# Side-chain edits in a minibinder against bis(5'-nucleosyl)-tetraphosphatase

The starting design is a 74-residue, three-helix minibinder modelled against the strands and N-terminus of its target, bis(5'-nucleosyl)-tetraphosphatase [asymmetrical]. Every structure and every effect on binding here comes from computation, not experiment.

Target: MVFEKACGAVIYREEKAKVLYLLLMHKEGHWDFPKGHVEHGEGEMETARREILEETGIRDVEFAPGFRRIINYAHMRDEVRVQKQVVFFLGKTKSSKVKLSKEHKKMRWVNLKDALATLTYENAKNVLRAADARLAKDRVERG

Starting design: QPFDPLAVLAKFLQQMKDAGYSPGYLRAFDRAMRREIGKTTFDPDDPKEGMQKMYELAVAVFASGAVDDDAGNQ

Co-folded model of the target and the binder:
């Protein structure tokens, strides 16, 4: 058994009062948020920012205070069980341009409905629902 | 050498720490695993079975959500 930890974020931008979420298709064919493994000495947000930059080219991410969601799951890699934790933040960007790394095949900017239909894993869909609920709450409080 | 489930737990915790798991999560995982180890019979002369039981306990602890991750802890 091997233990791994990754960090990433639900990335969104606003376009004419519409929220669009960033999804990436991994070279293995699954759709998820930008994320990657913690490197030596990194904090969770530091990991998330580095992986977002590496995978998408986006630098201007502003994380929502207090939003942090954890997924724990296991999968098999070359007959070794991998137990993995992923921490997701919620981040706003003004950038619409994405430069994919070689680990990803496709990207989409999509609304909530299409994002839920596109995401491969139910646990990622639950994180997205929490992110959207937080944005709805923030709009009420601003306005 | 006799199988020691607490020595195995210490190795799991170190591997998780090296992978970047938070101190709060490590403390909560340690507590949950110690509870499950206390409910489990281990044959000290069968380390292969002992390791398999430890893997099954760890998987169950991760799957149950019984470990509360405290993002503010160090």

The binder's first helix gathers F12, Q15 and M16 around target F3 and rests A19 on target E4. In the following loop, G20 and Y21 hydrogen-bond to the target's strands. The third helix sets Y55 against target M1 and F62 across target F3, N72 and Q83, while D69 in the tail pairs with target R68. Each variant is made from, and compared with, the best design so far, called the parent.

1. M16W/Y55V changes the binder's methionine on target F3 and its tyrosine on target M1. Probably, the pair leaves the binder holding the target far less tightly. No reliable pose emerges. Tryptophan may crowd target F3, or valine may fall short of target M1, but the two effects cannot be separated.

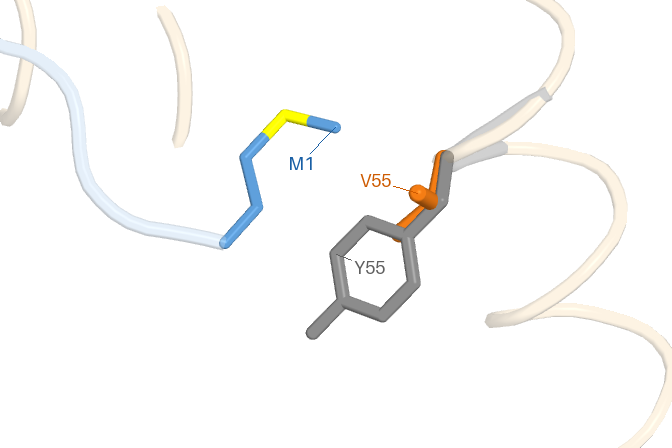
Y55V near target M1, with the variant laid onto the parent's pose, the old side chain gray, the new one orange and the target residue blue. Each close-up shows one of several predicted models, with close polar atoms joined by dashes; only those that persist from model to model count as bonds in the text.

2. Y21H replaces the loop tyrosine that lies against target E4, K5 and Q85 and hydrogen-bonds to the backbone of E4 and Q85. Its predicted affinity, set against the parent, comes out far behind. The binder cannot be placed with confidence. Histidine is aromatic and polar, but presumably too short to reach the backbone groups that the tyrosine bridges.

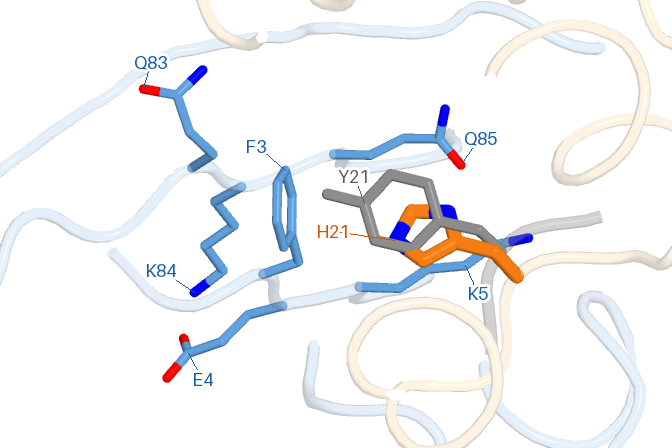
Y21H with target E4, K5, Q85 and their neighbours.

3. D69V removes a tail carboxylate that forms a salt bridge with target R68 but also sits near the like charge of target E44. With it in place, the binder roughly matches the parent in modelled binding, and the edit is not kept. Valine finds no lasting partner, while binder D68 gains a hydrogen bond to target N72. The lost attraction may be offset by that bond and by the relief of repulsion.

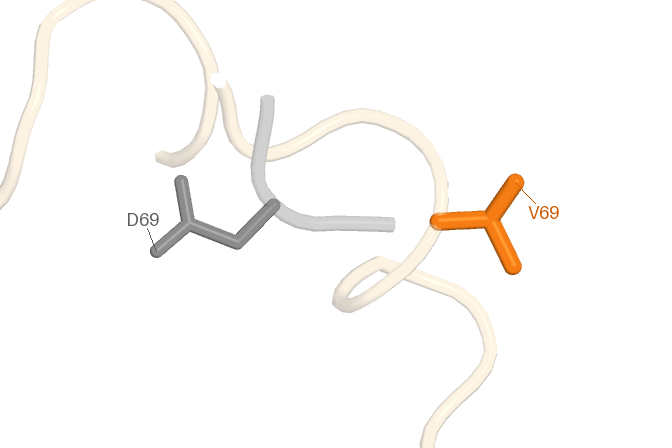
D69V, with the parent laid onto the new pose and no target residue near enough to draw.

4. A19V/G38A enlarges the first-helix alanine on target E4 and a second-helix glycine that has no regular contact with the target. When both are applied, binding is predicted to strengthen, and this variant becomes the parent. V19 now touches target F3 as well as E4, and binder F62 extends its packing to target K84 and Q85. The added nonpolar surface of valine is a plausible cause, although A38, still off the interface, could help by steadying its helix.

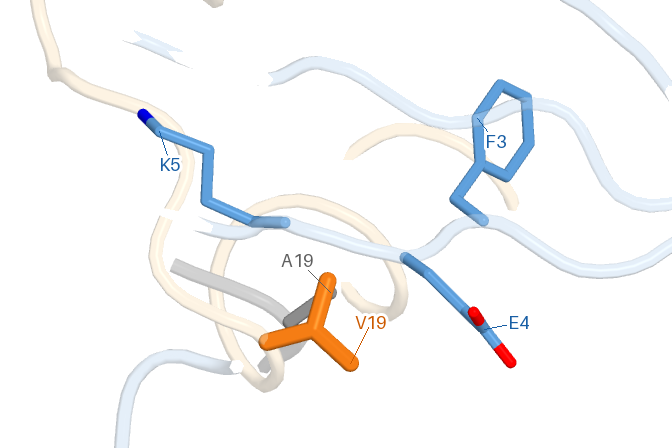
A19V beside target F3, E4 and K5.

5. F62D puts an aspartate in place of the third-helix ring that spans target F3, N72 and Q83 through Q85. The computed outcome is a less stable complex. Aspartate stays against target N72 and Q83 and hydrogen-bonds to the latter, but the other packing goes, as does this position's backbone bond to target N72. A small charged group seems a poor substitute for a broad ring lying across the strands.

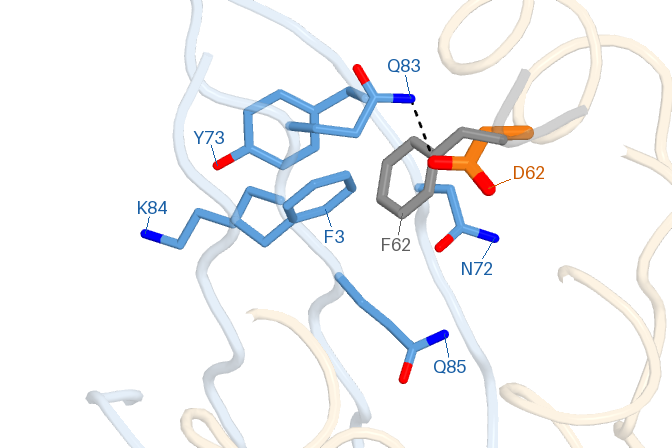
F62D with target F3, N72, Q83 and nearby residues.

6. Y21D brings a carboxylate to the loop position where tyrosine meets target E4, K5 and Q85. The edit is expected to render the binder far less potent at binding than the parent. There is no trustworthy pose to inspect. Any attraction to target K5 apparently cannot replace the ring's packing and the hydroxyl's reach.

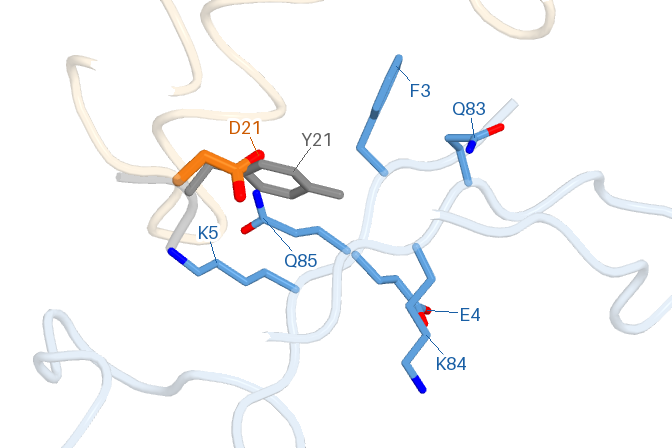
Y21D among target residues including E4, K5 and Q85.

7. F29G strips the side chain from a second-helix residue that only grazes target F3. By prediction, the binder holds the target about as tightly, and the parent stays. Glycine makes no lasting contact, binder F62 loses its hold on target F3 and N72, and binder A63 picks up target Y73. The interface appears able to shift at little cost, which warns against giving much weight to any single F62 contact.

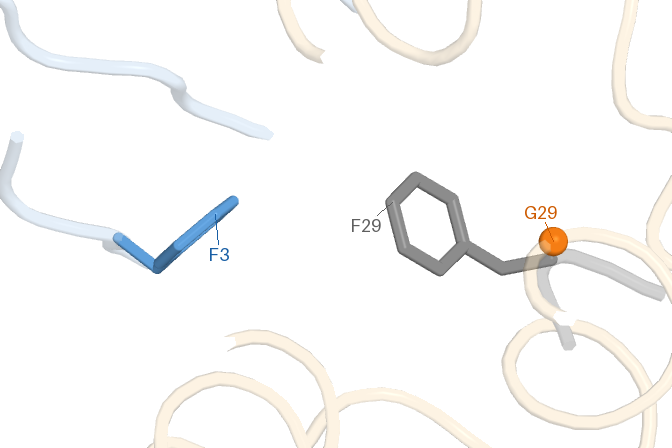
F29G next to target F3.

8. Q15F replaces a first-helix glutamine that leans on target F3 and hydrogen-bonds to its backbone. The modelled affinity comes out behind the parent's. The new ring does not settle on the target, and binder F12 also loses touch with target F3. The likely cost is an amide that could satisfy a backbone group, together with disturbed packing next door.

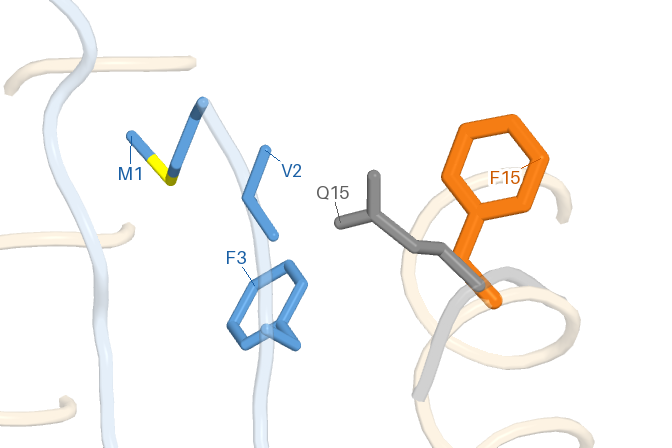
Q15F with target M1, V2 and F3.

9. V19D/Q74M alters the valine on target F3 and E4 along with the binder's last residue, which has no stable partner. With these in place, the binder is predicted to underperform the parent by a wide margin. No dependable pose is found. A carboxylate between a phenyl ring and a glutamate is the natural suspect, though Q74M is not tested separately.

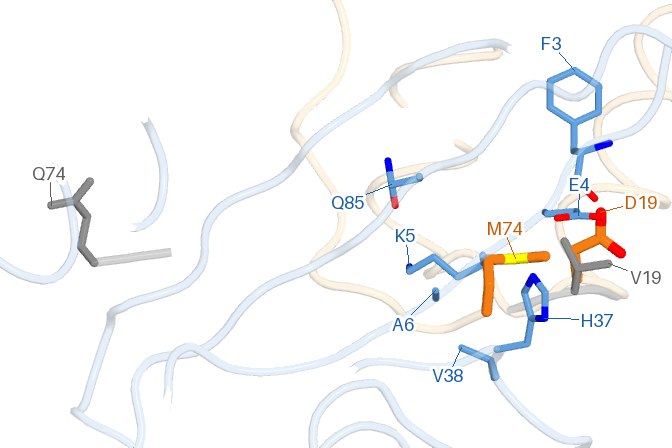
V19D/Q74M laid onto the parent's pose, with target residues including F3, E4, K5 and H37.

10. Y25H/F62Y changes a second-helix tyrosine that brushes target N72 and Q85, and adds a hydroxyl to the ring covering target F3, N72 and Q83 through Q85. Modelled binding persists essentially unchanged, and neither edit is carried forward. H25 remains marginal and Y62 packs only against target N72 and Q83. Binder F29 now reaches target F3, and binder Y21 bonds to the backbone of target Q83, so gains and losses may cancel.

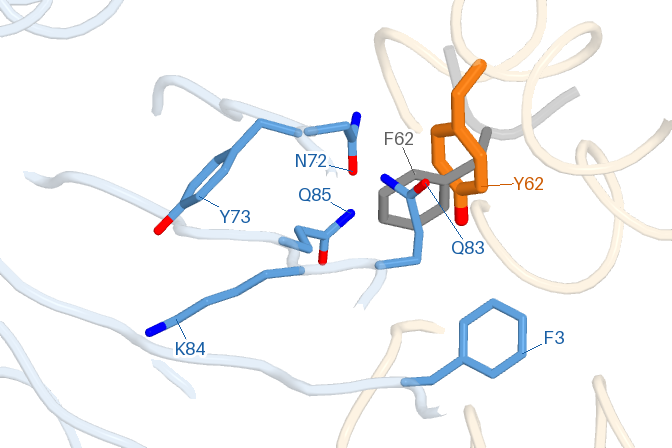
F62Y in the Y25H/F62Y variant, with target F3, N72, Q83 and their neighbours.

11. Y55E exchanges the third-helix tyrosine resting on target M1 for glutamate. The predicted outcome is a more stable complex, and this becomes the parent. E55 keeps the packing and adds a hydrogen bond to the backbone of target M1. Its methylenes and carboxylate seem to suit the target's N-terminus well enough to outweigh what binder F62 gives up: a backbone bond to target N72 and contact with target K84 and Q85.

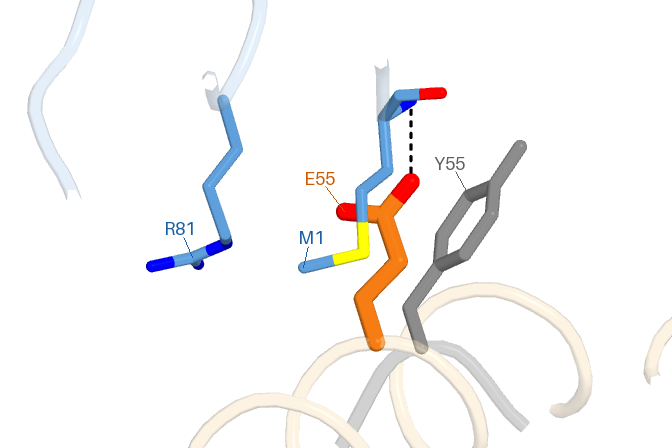
Y55E beside target M1 and R81.

12. F62Y, now alone, modifies the ring lying on target F3, N72 and Q83. It is expected to make the binder less potent at binding than the parent. Tyrosine touches the same residues, so the contacts do not explain the drop. Partly burying a hydroxyl without a partner is one possibility.

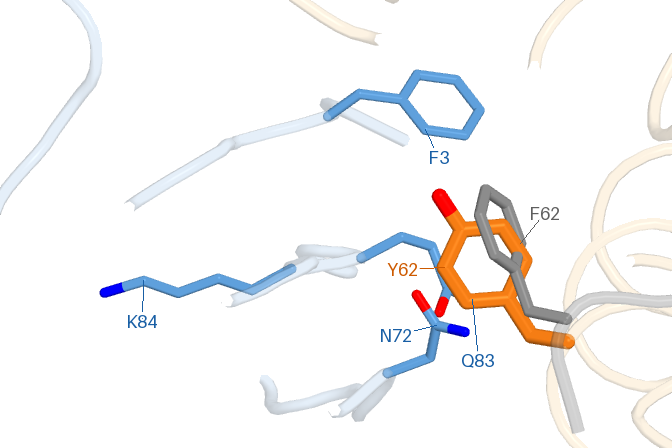
F62Y with target F3, N72, Q83 and K84.

13. V19Q/E55D makes the residue on target F3 and E4 polar and shortens the acid bonded to target M1. In the prediction, the pair leaves the binder less tightly bound. Both positions keep their packing partners, but D55 lacks the hydrogen bond to the target backbone. Aspartate is probably too short, though glutamine's polarity beside target F3 may share the blame.

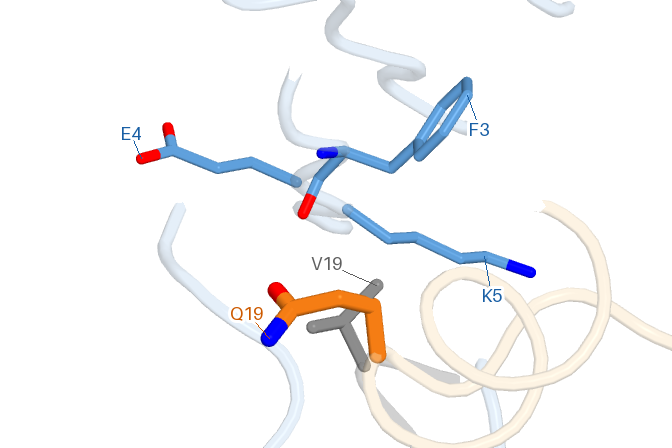
V19Q beside target F3, E4 and K5.

14. Y21N/F62Y edits both the loop tyrosine bridging target E4 and Q85 and the ring on target F3, N72 and Q83. Computed affinity comes out far behind the parent's. N21 only skims target K5 and Q85, and Y62 trades target F3 for K84. New contacts from binder Y25, F29 and D68 do not rescue it. Since F62Y alone costs less on this parent, losing Y21 likely accounts for the further fall.

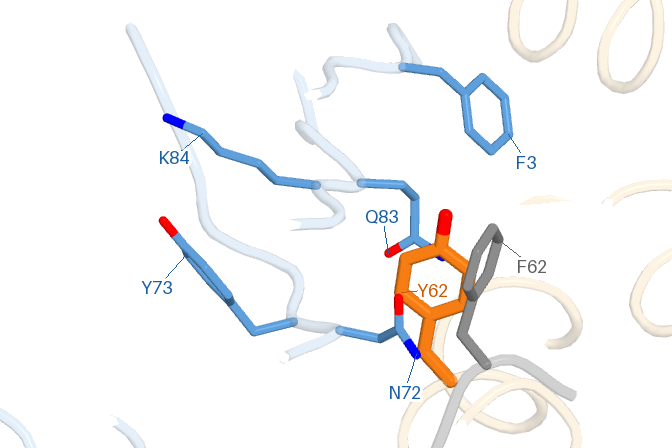
F62Y in the Y21N/F62Y variant, with target F3, N72, Y73, Q83 and K84.

15. Y25Q puts a flexible amide where the second-helix tyrosine makes only glancing contact with target N72 and Q85. With it in place, the binder is predicted to outperform the parent by a large margin, and it becomes the new parent. Q25 hydrogen-bonds to target K5 and Q85. Binder F29 settles on target F3, F62 regains its backbone bond to target N72, V59 moves from target R81 to A74, and G20 releases target K5. Glutamine seems to have the length and geometry to engage polar groups that neither tyrosine nor histidine uses.

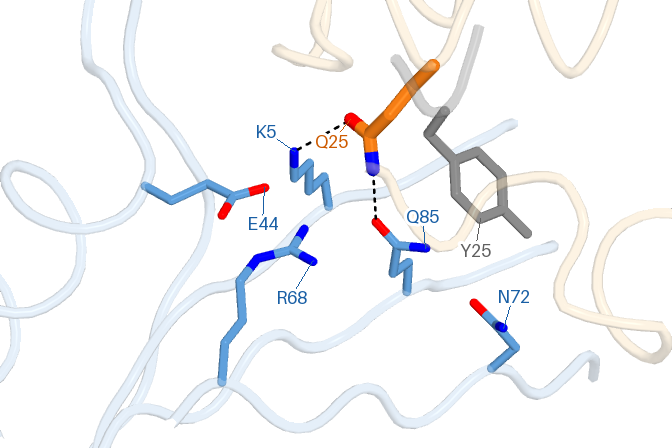
Y25Q with target K5, N72, Q85 and nearby residues.

16. Y21S/F62N puts small polar residues in place of the tyrosine on target E4, K5 and Q85 and the phenylalanine on target F3, N72 and Q83. When both are applied, binding is expected to weaken sharply. S21 hardly reaches target K5, N62 keeps target N72 and Q83 but loses F3, and binder V67 drops its backbone bond to target Q85. Both lost rings probably matter, in unknown proportion.

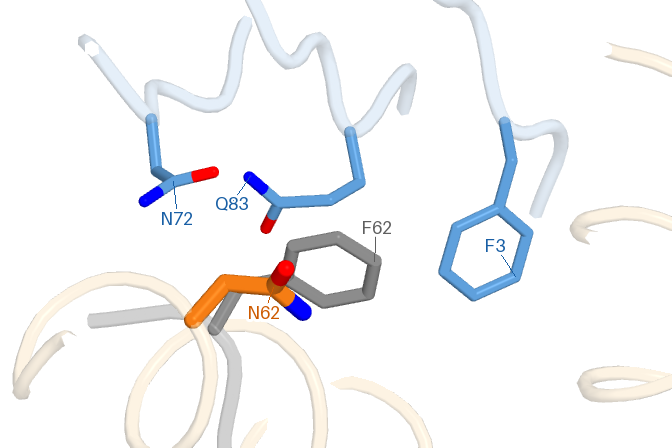
F62N beside target F3, N72 and Q83.

17. V19W sets a bulky indole where valine meets target F3 and E4. The modelled outcome is a destabilized complex. Tryptophan actually touches more, adding target V2 and H37 and a hydrogen bond to the backbone of target F3, but binder E55 loses its bond to target M1. The bulk may displace the target's N-terminal segment from a better arrangement.

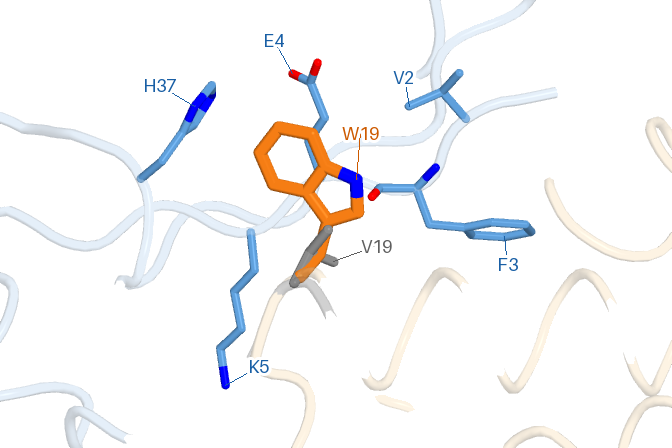
V19W with target V2, F3, E4, K5 and H37.

18. D68N neutralizes a tail aspartate that lies on target I70, hydrogen-bonds to target N72 and bonds through its backbone to target R68. The binder is predicted to be about as potent at binding as the parent, which is retained. Asparagine preserves all these contacts, suggesting that the charge itself matters little.

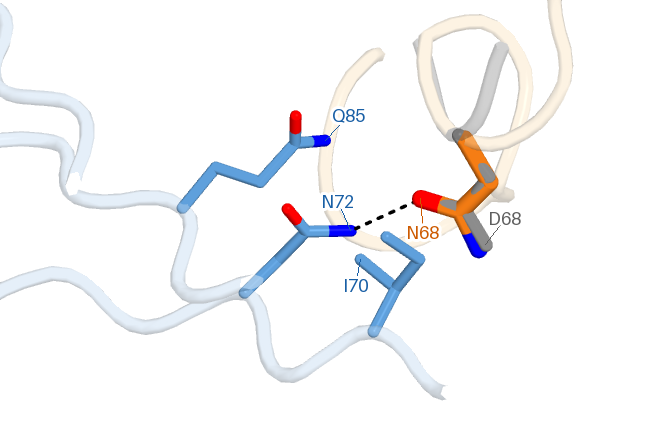
D68N beside target I70, N72 and Q85.

19. F62L/D68N combines that same tail edit with leucine in place of the ring on target F3, N72 and Q83. Probably, going by the model, the pair leaves the binder far less tightly bound. L62 loses target F3 and its backbone bond to target N72, N68 loses its bond to target R68, and binder Y21 loosens on target E4 and Q85. Because D68N alone is neutral, leucine is the likelier cause, perhaps because its branched shape seats the helix differently from a flat ring.

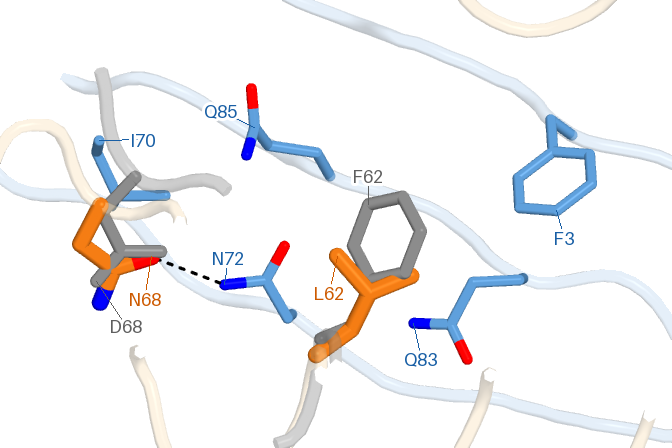
F62L/D68N with target F3, I70, N72, Q83 and Q85.

The best design overall is variant 15, which carries A19V/Y25Q/G38A/Y55E. Its interface is modelled with confidence, and its predicted binding is far better than that of the start.

Final design: QPFDPLAVLAKFLQQMKDVGYSPGQLRAFDRAMRREIAKTTFDPDDPKEGMQKMEELAVAVFASGAVDDDAGNQ

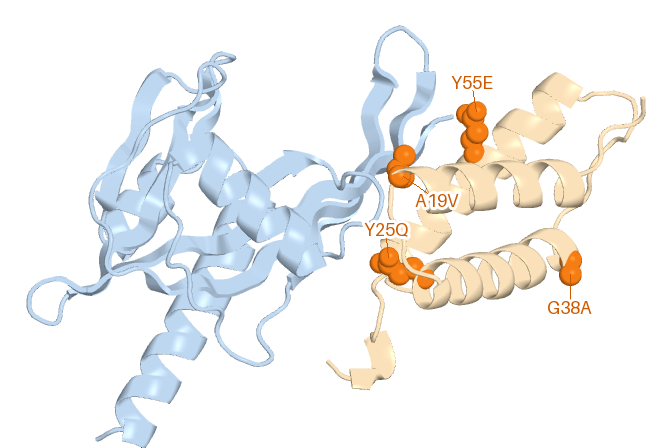
The whole final complex, with the target pale blue, the binder pale orange and the side chains that differ from the start as orange spheres.

The predictions favor a binder that surrounds target F3 with mostly nonpolar packing and hydrogen-bonds to the backbone and polar side chains nearby. Two aromatic binder residues carry much of the interface. Position 21 wants tyrosine to bridge the backbone of target E4 and Q85, and every variant lacking it fares far worse. Position 62 prefers phenylalanine across target F3, N72 and Q83, where even tyrosine is a loss on its own.

Around these, the models favor glutamine at binder position 25 for target K5 and Q85, glutamine at 15 for the target's N-terminal backbone, and glutamate at 55, which in the final design holds target M1 and forms a salt bridge with target R81. A compact nonpolar residue such as valine appears to suit position 19. Binder positions 29, 68 and 69 tolerate the single edits tried. The changes to avoid are replacing either anchoring ring, putting large aromatics at 15 or 19 and, on the weaker evidence of paired edits, making 19 polar or acidic or shortening the acid at 55.